User: A phenylalanine sits among leucines in a helical patch of my target, a BglG family transcription antiterminator from Clostridioides. How does this nanobody meet that patch?

Target: MHKRLLTLFKLLNESDDKITCKALSNHLKVSERTIRNDITSINGTLEKNGAIIKIKKGEGYYIDILNLALYQQYLALISDDIMDSSEIPDSPIERNQYILKYILYNNTYIKLEDLANSLYVSKFTILNDIKRIKPILLKYNLILVSKPYYGVKIEGKEIDIPFSYTPLTLHQILSCESHGSPTHE

Starting nanobody: QVQLQESGGGLVQPGGSLRLSCAASGFTFSDYSPYWVRQAPGEGREWVSVIGRRGGTTYYADSVKGRFTIARDNVKNTLYLLMDSLKSDDTAVYYCAALEFDKKYFTDTDHWGQGTQVTVSS

A model of the two together, with the target as the first chain:
Amino acid sequence: MHKRLLTLFKLLNESDDKITCKALSNHLKVSERTIRNDITSINGTLEKNGAIIKIKKGEGYYIDILNLALYQQYLALISDDIMDSSEIPDSPIERNQYILKYILYNNTYIKLEDLANSLYVSKFTILNDIKRIKPILLKYNLILVSKPYYGVKIEGKEIDIPFSYTPLTLHQILSCESHGSPTHE
Amino acid sequence: QVQLQESGGGLVQPGGSLRLSCAASGFTFSDYSPYWVRQAPGEGREWVSVIGRRGGTTYYADSVKGRFTIARDNVKNTLYLLMDSLKSDDTAVYYCAALEFDKKYFTDTDHWGQGTQVTVSS
């Protein structure tokens, strides 16, 4: 649900055909009024970036490109967010794996509120996820450090090395969490 | 607060090269999409190059493809633009920028540096 606007944009941007309000409503599992409001919200940003979502009576919604160069720039700027939305985890296990991967790749503090917003869950859900992740990290001599207002960060001797070079170490950590049993280093 | 500081501009002859740098503070480039924009005298802003937050994808305006290279260093939190085969048409103020995209609400906010002058003349 919370990724609805990005999903709606992707459906329209990836389609050569117009999509009816009813088809969008059925796909996104919301009312047609919600779809219309969502399109208004997207257009508030899209119009600054060279395009606008229009409706053709009897056919549906489509993206009208008003300035191709500006729209191509915008698509490039949000390209990683578009790809990330297709990988949003659907289960607690997948969410924990995503959080582990995300924290392990970052060298800075990550706010739990931002993480909750990115994964479309409550902050309390993220807090519970963090409680489950901490003991897993300790098995690999990694510590999750918390600072008020800054969030959480991984610290440990191994973090500098895995960032640049070892998918195997990351795979071992993620596999340990997903099986519920300890795996060997 | 988010701050972006460009450096490396200057005067260069046609065919020459420059390396622009942009130091970021108050945020990391892994959180925001960084890019370069330029503004020539008497003209509007023209985007130059974008690099994805994860660093795996790069995009260039047609006017600079093959001559410019965007790169970033997440450890130093620095964005680069390597400019080769410079032409008089490349004379502009070059701005470092970062886009904060909120995919939950489909909104964006730009953060801009002060710019650095690049002049290509004989």
């Amino acid at each position: 649900m919370h990724k609805r606007l990005l999903t709606l944009f992707k459906l329209l941007n990836e389609s050569d055909d117009k999509i009816t309000c009813k088809a969008l409503s059925n796909h996104l599992k919301v009312s047609e009024r919600t779809i219309r409001n969502d399109i208004t919200s997207i257009n508030g940003t899209l119009e600054k970036n060279g395009a606008i979502i229009k409706i053709k009576k009897g056919e549906g919604y489509y993206i009208d490109i008003l300035n191709l160069a500006l729209y191509q720039q915008y698509l490039a700027l949000i390209s990683d967010d578009i790809m990330d939305s297709s990988e949003i985890p659907d289960s607690p296990i997948e969410r924990n794996q995503y959080i582990l991967k995300y924290i392990l790749y970052n060298n800075t503090y990550i706010k739990l509120e931002d993480l909750a917003n990115s994964l479309y869950v409550s902050k309390f859900t993220i807090l519970n996820d963090i409680k489950r992740i901490k003991p897993i990290l300790l098995k690999y001599n990694l510590i999750l450090v918390s600072k008020p207002y800054y969030g959480v960060k991984i610290e440990g001797k191994e973090i500098d090395i895995p960032f640049s070079y070892t998918p195997l170490t990351l795979h071992q950590i993620l596999s340990c969490e997903s099986h519920g049993s300890p795996t060997h280093e | 607060q988010v701050q972006l500081q460009e450096s490396g501009g200057g005067l260069v002859q046609p065919g020459g090269s420059l390396r622009l740098s942009c130091a970021a503070s108050g945020f990391t480039f892994s959180d925001y999409s960084p890019y370069w924009v330029r503004q020539a005298p008497g003209e509007g802003r023209e985007w130059v190059s974008v690099i994805g937050r994860r660093g795996g994808t790069t995009y260039y305006a047609d006017s600079v493809k093959g001559r410019f290279t965007i790169a970033r260093d997440n450890v130093k939190n620095t964005l680069y633009l390597l400019m080769d085969s410079l032409k008089s048409d490349d004379t502009a103020v070059y701005y470092c920028a970062a886009l904060e995209f909120d995919k939950k609400y489909f909104t964006d906010t730009d953060h801009w540096g002060q710019g650095t002058q690049v002049t290509v003349s004989s």

Advisor: The structures and binding effects here are all computed, not measured. Numbering runs sequentially along each chain, without an antibody scheme.

That phenylalanine is target Phe9, which joins Leu5, Leu6, Ile42 and Thr45 around Phe106 of the binder's CDR3 loop. Binder Ser33, Tyr35, Val50 and Leu99 gather on target Leu77, while CDR2 arginines face target Asp80, Asp81 and Asp84. Each round is compared with the baseline, the best design so far.

User: What happens on changing binder phenylalanine 101 to tyrosine?

Advisor: Predicted affinity falls sharply, so Phe101 stays. This CDR3 ring rests against target Leu6, Ile78 and Asp81. The added hydroxyl may not fit there, but the variant has no reliable pose to confirm that.

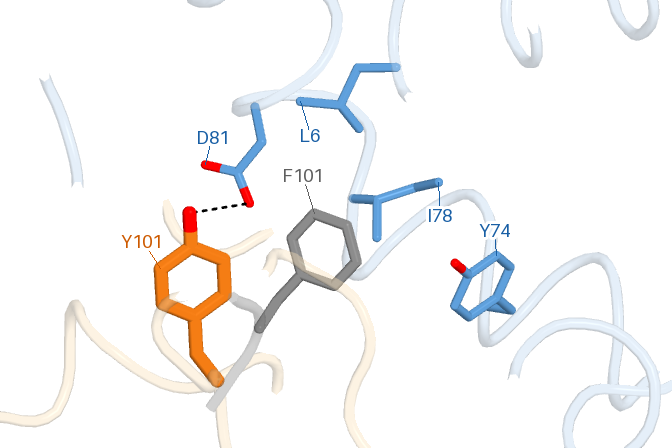
Phenylalanine 101 to tyrosine, with the old side chain gray, the new one orange, and target Leu6, Tyr74, Ile78 and Asp81 blue. Dashes in these pictures mark polar contacts in a single prediction; the description keeps to bonds found in a majority of the models.

User: And lysine 103 to proline?

Advisor: This is predicted to improve binding and becomes the baseline. The CDR3 lysine lies against target Leu6, whereas proline meets Lys3. Elsewhere, binder Trp47 gains a hydrogen bond to the target's Ala69 backbone, and binder Tyr59 gains one to Ser79. Proline restricts the backbone and may steady the loop.

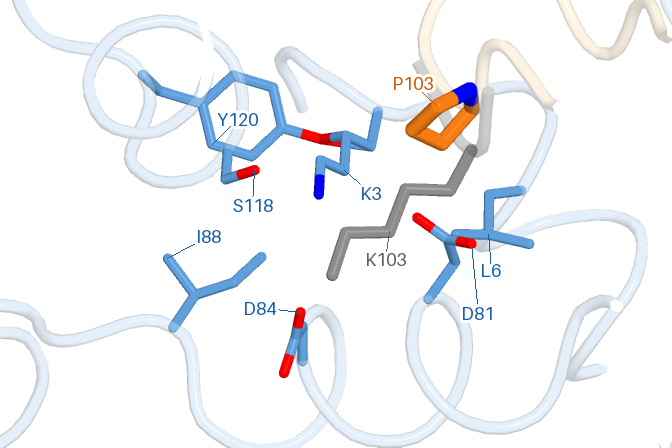
Lysine 103 to proline, near target Lys3, Leu6 and Tyr120.

User: What about arginine 54 to tyrosine with aspartate 108 to histidine?

Advisor: The pair is far inferior by the score and is dropped. In CDR2, Arg54 forms salt bridges with target Asp80 and Asp84; tyrosine hydrogen-bonds to Asp84 but has no charge. In CDR3, Asp108 pairs with target Lys48 and hydrogen-bonds to Asn49, while histidine only grazes the surface. The pose shifts too. Losing charge pairing at both sites is a plausible cause, though neither change is isolated.

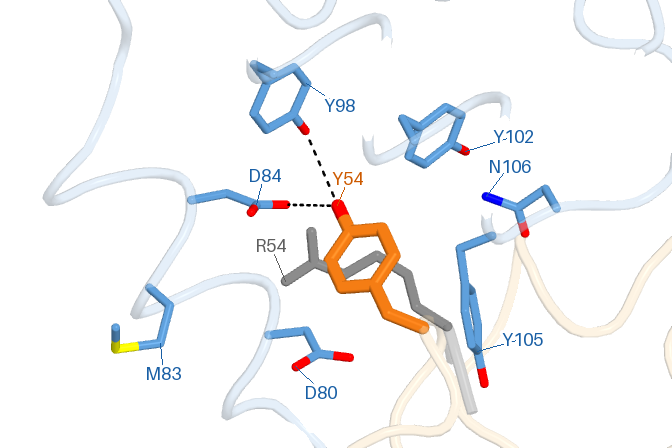
Arginine 54 to tyrosine, near target Asp80, Asp84, Tyr102 and Tyr105.

User: How does phenylalanine 101 to tryptophan fare?

Advisor: It is predicted to impair binding severely, and the baseline stands. No trustworthy pose emerges. Since tyrosine also fares badly, the space between target Leu6, Ile78 and Asp81 may admit nothing larger than phenylalanine.

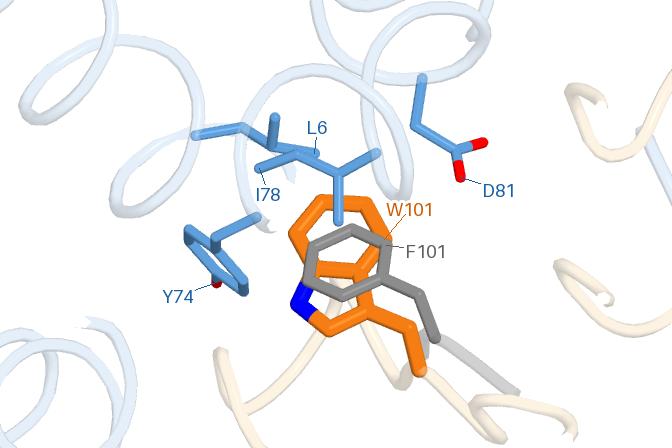
Phenylalanine 101 to tryptophan, beside target Leu6, Ile78 and Asp81.

User: And aspartate 31 to histidine with arginine 54 to valine?

Advisor: Predicted affinity is about level, so neither is kept. Position 31 in CDR1 has no lasting contact either way. Val54 gives up the salt bridges but retains the backbone hydrogen bond to target Asp80, which Tyr54 lacks. That suggests the charge at 54 is dispensable, and that the earlier loss involves this backbone bond, tyrosine's bulk or the change at 108.

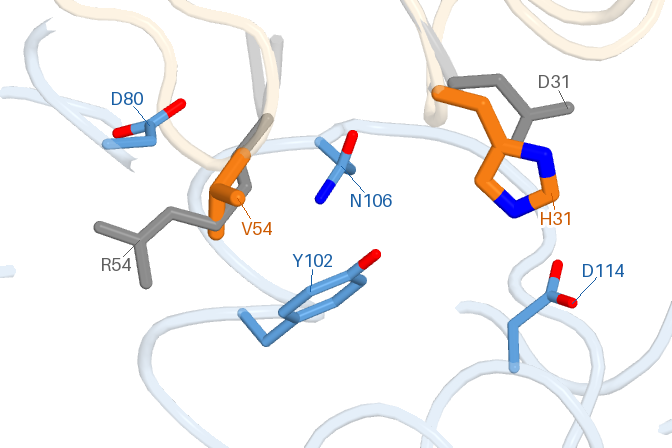
Arginine 54 to valine and aspartate 31 to histidine, with target Asp80, Tyr102 and Asp114, the old binder overlaid on the new pose.

User: What does glutamate 100 to arginine do?

Advisor: Predicted affinity rises, making this the baseline. The CDR3 glutamate has no stable contact, and arginine just brushes target Asp114. The pose shifts, and binder Phe106 also reaches target Leu46. A positive charge may suit this acidic neighbourhood better, although no salt bridge appears.

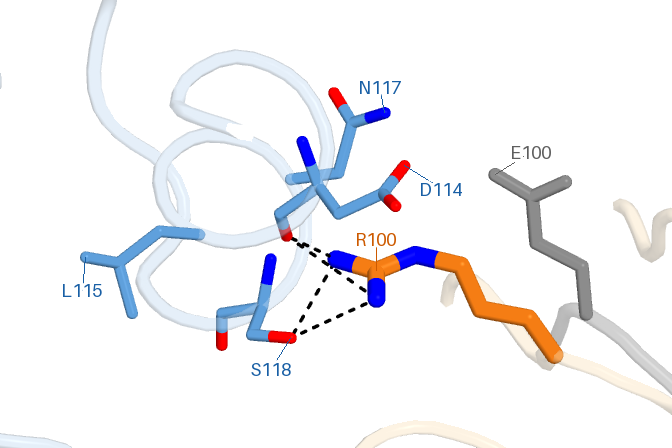
Glutamate 100 to arginine, near target Asp114 and Asn117, the old binder overlaid on the new pose.

User: How about tyrosine 32 to methionine with leucine 99 to phenylalanine?

Advisor: They roughly tie with the baseline by the score and are left out. Neither residue at 32 holds a contact. Leu99 touches target Leu77, and phenylalanine adds Tyr74 and Ile78, but the pose shifts and binder Ser33 loses its packing and hydrogen bond with Leu77. The gains and losses may cancel.

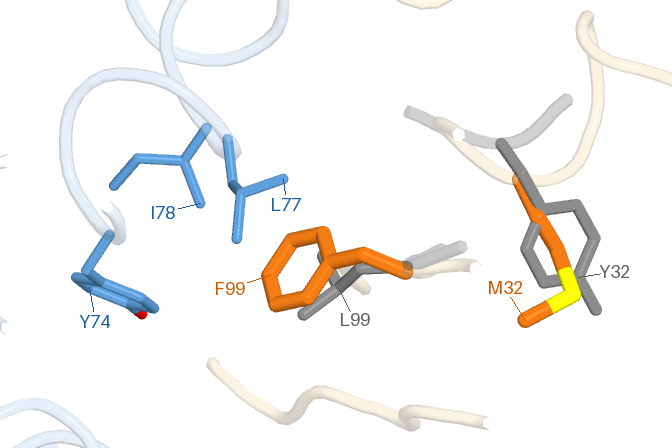
Leucine 99 to phenylalanine and tyrosine 32 to methionine, with target Tyr74, Leu77 and Ile78, the old binder overlaid on the new pose.

User: And phenylalanine 27 to asparagine?

Advisor: Predicted binding is essentially unchanged, and the baseline stays. The pose moves, but neither side chain at this CDR1 position engages the target consistently, which probably explains the tolerance.

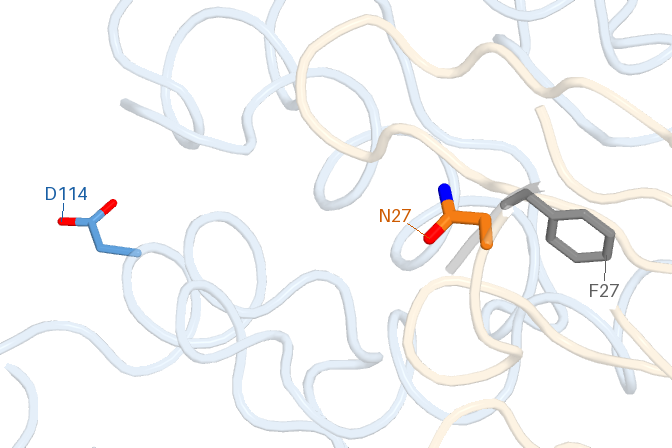
Phenylalanine 27 to asparagine, with target Asp114.

User: What about threonine 28 to tyrosine?

Advisor: Predicted affinity holds about steady, so Thr28 remains. This CDR1 threonine only skims target Lys111, and in the shifted pose the larger ring finds no lasting partner.

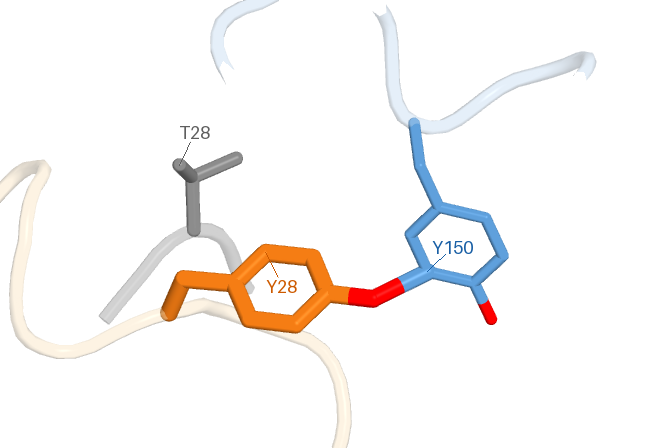
Threonine 28 to tyrosine, with target Tyr150, the old binder overlaid on the new pose.

User: What follows from tyrosine 32 to threonine with phenylalanine 106 to asparagine?

Advisor: Predicted affinity falls steeply, and both are discarded. Phe106 nestles among target Leu5, Leu6, Phe9, Ile42, Thr45 and Leu46, with a backbone hydrogen bond to Thr45. Small, polar asparagine keeps none of this, and the binder adopts a different pose. Position 32 has no steady contact before or after, so the lost ring is the likelier cause, though the pair cannot prove it.

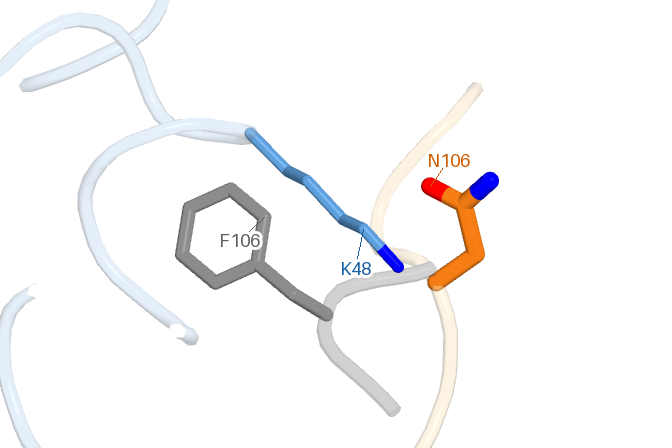
Phenylalanine 106 to asparagine, with target Lys48, the old binder overlaid on the new pose.

User: And glycine 52 to arginine?

Advisor: It is inferior by the score, so Gly52 stays. This CDR2 glycine hardly reaches target Asp80, whereas arginine forms a salt bridge with it. However, the pose shifts, separating binder Tyr35 from target Gln73 and binder Trp47 from target Ala69. The contacts alone do not settle the cause; the loop may need glycine's small size or flexibility.

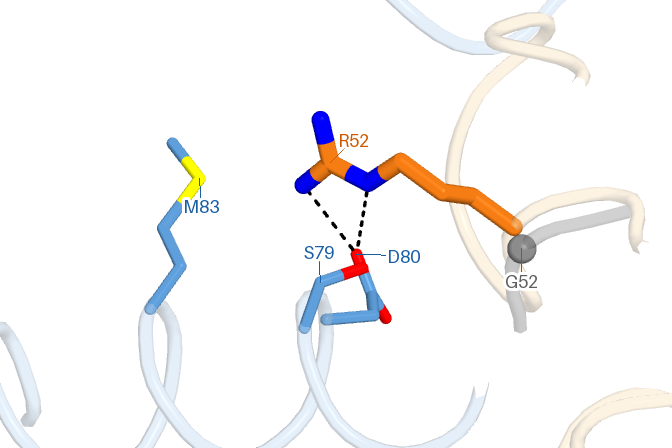
Glycine 52 to arginine, near target Ser79, Asp80 and Met83, the old binder overlaid on the new pose.

User: How do glycine 55 to tyrosine and lysine 104 to arginine fare?

Advisor: Together they are superior by the score and become the baseline. Gly55 in CDR2 has no regular contact, while tyrosine lies against target Asp80 and makes a backbone hydrogen bond to it. In CDR3, Lys104 touches target Tyr120, and arginine adds Ile88. As the pose shifts, binder Thr28, Asp31 and Arg53 gain contacts with target Glu113, Asn117 and Tyr120, respectively. The Gln73 and Ala69 contacts are lost here too, so the new ones may compensate. Neither change can take the credit alone.

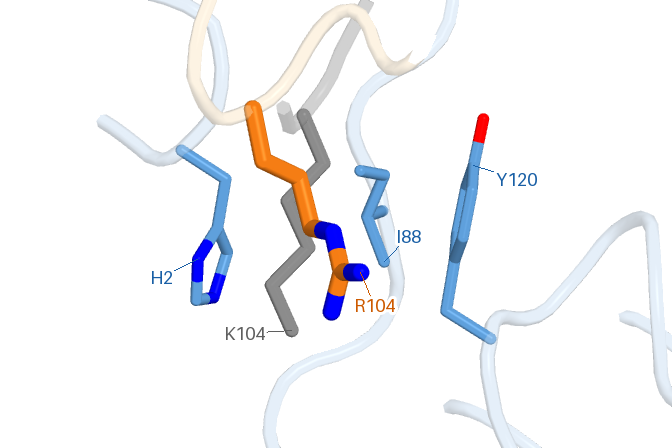
Lysine 104 to arginine, beside target His2, Ile88 and Tyr120.

User: What about leucine 99 to arginine?

Advisor: Predicted affinity scarcely moves, and Leu99 is retained. Arginine preserves the contact with target Leu77 and adds a hydrogen bond to Asn49. Losses elsewhere may offset it, including binder Ser33's packing against target Leu77 and the contacts of binder Arg53 and Pro103 with target Tyr120.

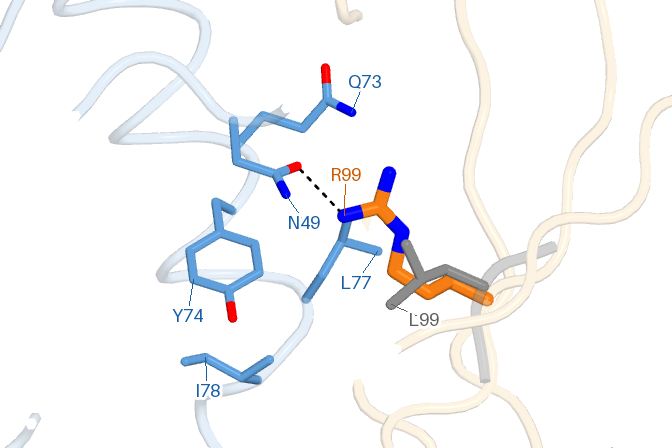
Leucine 99 to arginine, near target Asn49, Tyr74 and Leu77.

User: And phenylalanine 106 to leucine?

Advisor: This is predicted to impair binding greatly and is not kept. Leucine still meets target Leu5, Leu6, Phe9 and Ile42 and keeps the backbone bond to Thr45, but loses the ring's packing against Thr45 and Tyr74. Hydrophobicity alone seems insufficient; the pocket probably needs the larger, flat ring to fill it.

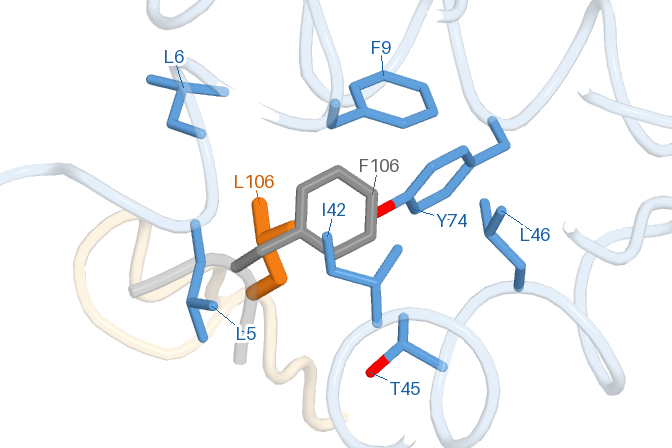
Phenylalanine 106 to leucine, among target Leu5, Leu6, Phe9, Ile42, Thr45 and Tyr74.

User: What about tyrosine 35 to glutamine with proline 103 to serine?

Advisor: The variant is far inferior by the score, leaving the baseline in place. In CDR1, Gln35 keeps tyrosine's contact with target Leu77 and adds a hydrogen bond to Gln73. Pro103 touches target Lys3, Leu6 and Tyr120, while serine retains only Leu6. A looser CDR3 would fit proline's earlier benefit, but removing the ring at 35 may also matter.

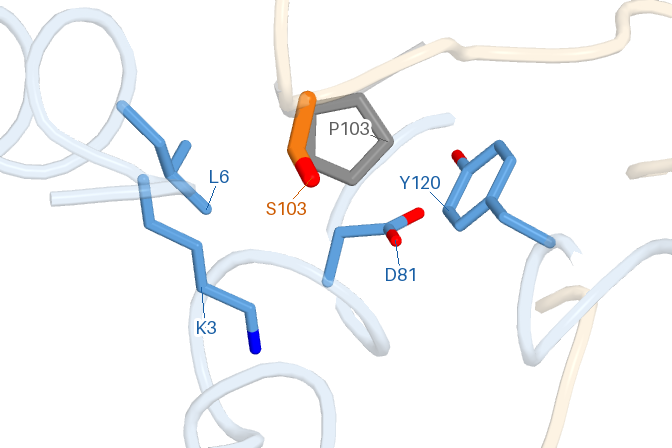
Proline 103 to serine, near target Lys3, Leu6 and Tyr120.

User: Which design is best overall?

Advisor: It combines lysine 103 to proline, glutamate 100 to arginine, glycine 55 to tyrosine and lysine 104 to arginine. It is far superior to the start by the score, with a confidently predicted interface.

Final nanobody: QVQLQESGGGLVQPGGSLRLSCAASGFTFSDYSPYWVRQAPGEGREWVSVIGRRYGTTYYADSVKGRFTIARDNVKNTLYLLMDSLKSDDTAVYYCAALRFDPRYFTDTDHWGQGTQVTVSS

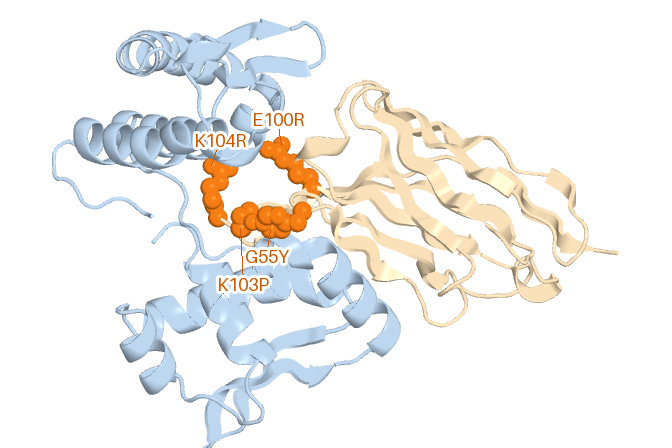
The whole final complex, with the target pale blue, the binder pale orange and side chains that differ from the start as orange spheres.

User: What does this target want from a binder?

Advisor: The predictions favor two CDR3 phenylalanines: Phe106 in the pocket around target Phe9, and Phe101 against target Leu6 and Ile78. They also favor proline at binder position 103, arginine over glutamate at 100, and Tyr55 with Arg104 as a pair. In the best model, binder Ser33, Tyr35, Val50 and Leu99 surround target Leu77, the CDR2 backbone hydrogen-bonds to target Asp80, and binder Asp108 pairs with target Lys48.

Binder positions 27, 28 and 99 tolerate the changes tried. The predictions argue against enlarging Phe101, shrinking Phe106 or putting arginine at 52, and against pairing Tyr54 with His108 or Gln35 with Ser103. An extra hydrogen bond or salt bridge does not by itself raise predicted affinity.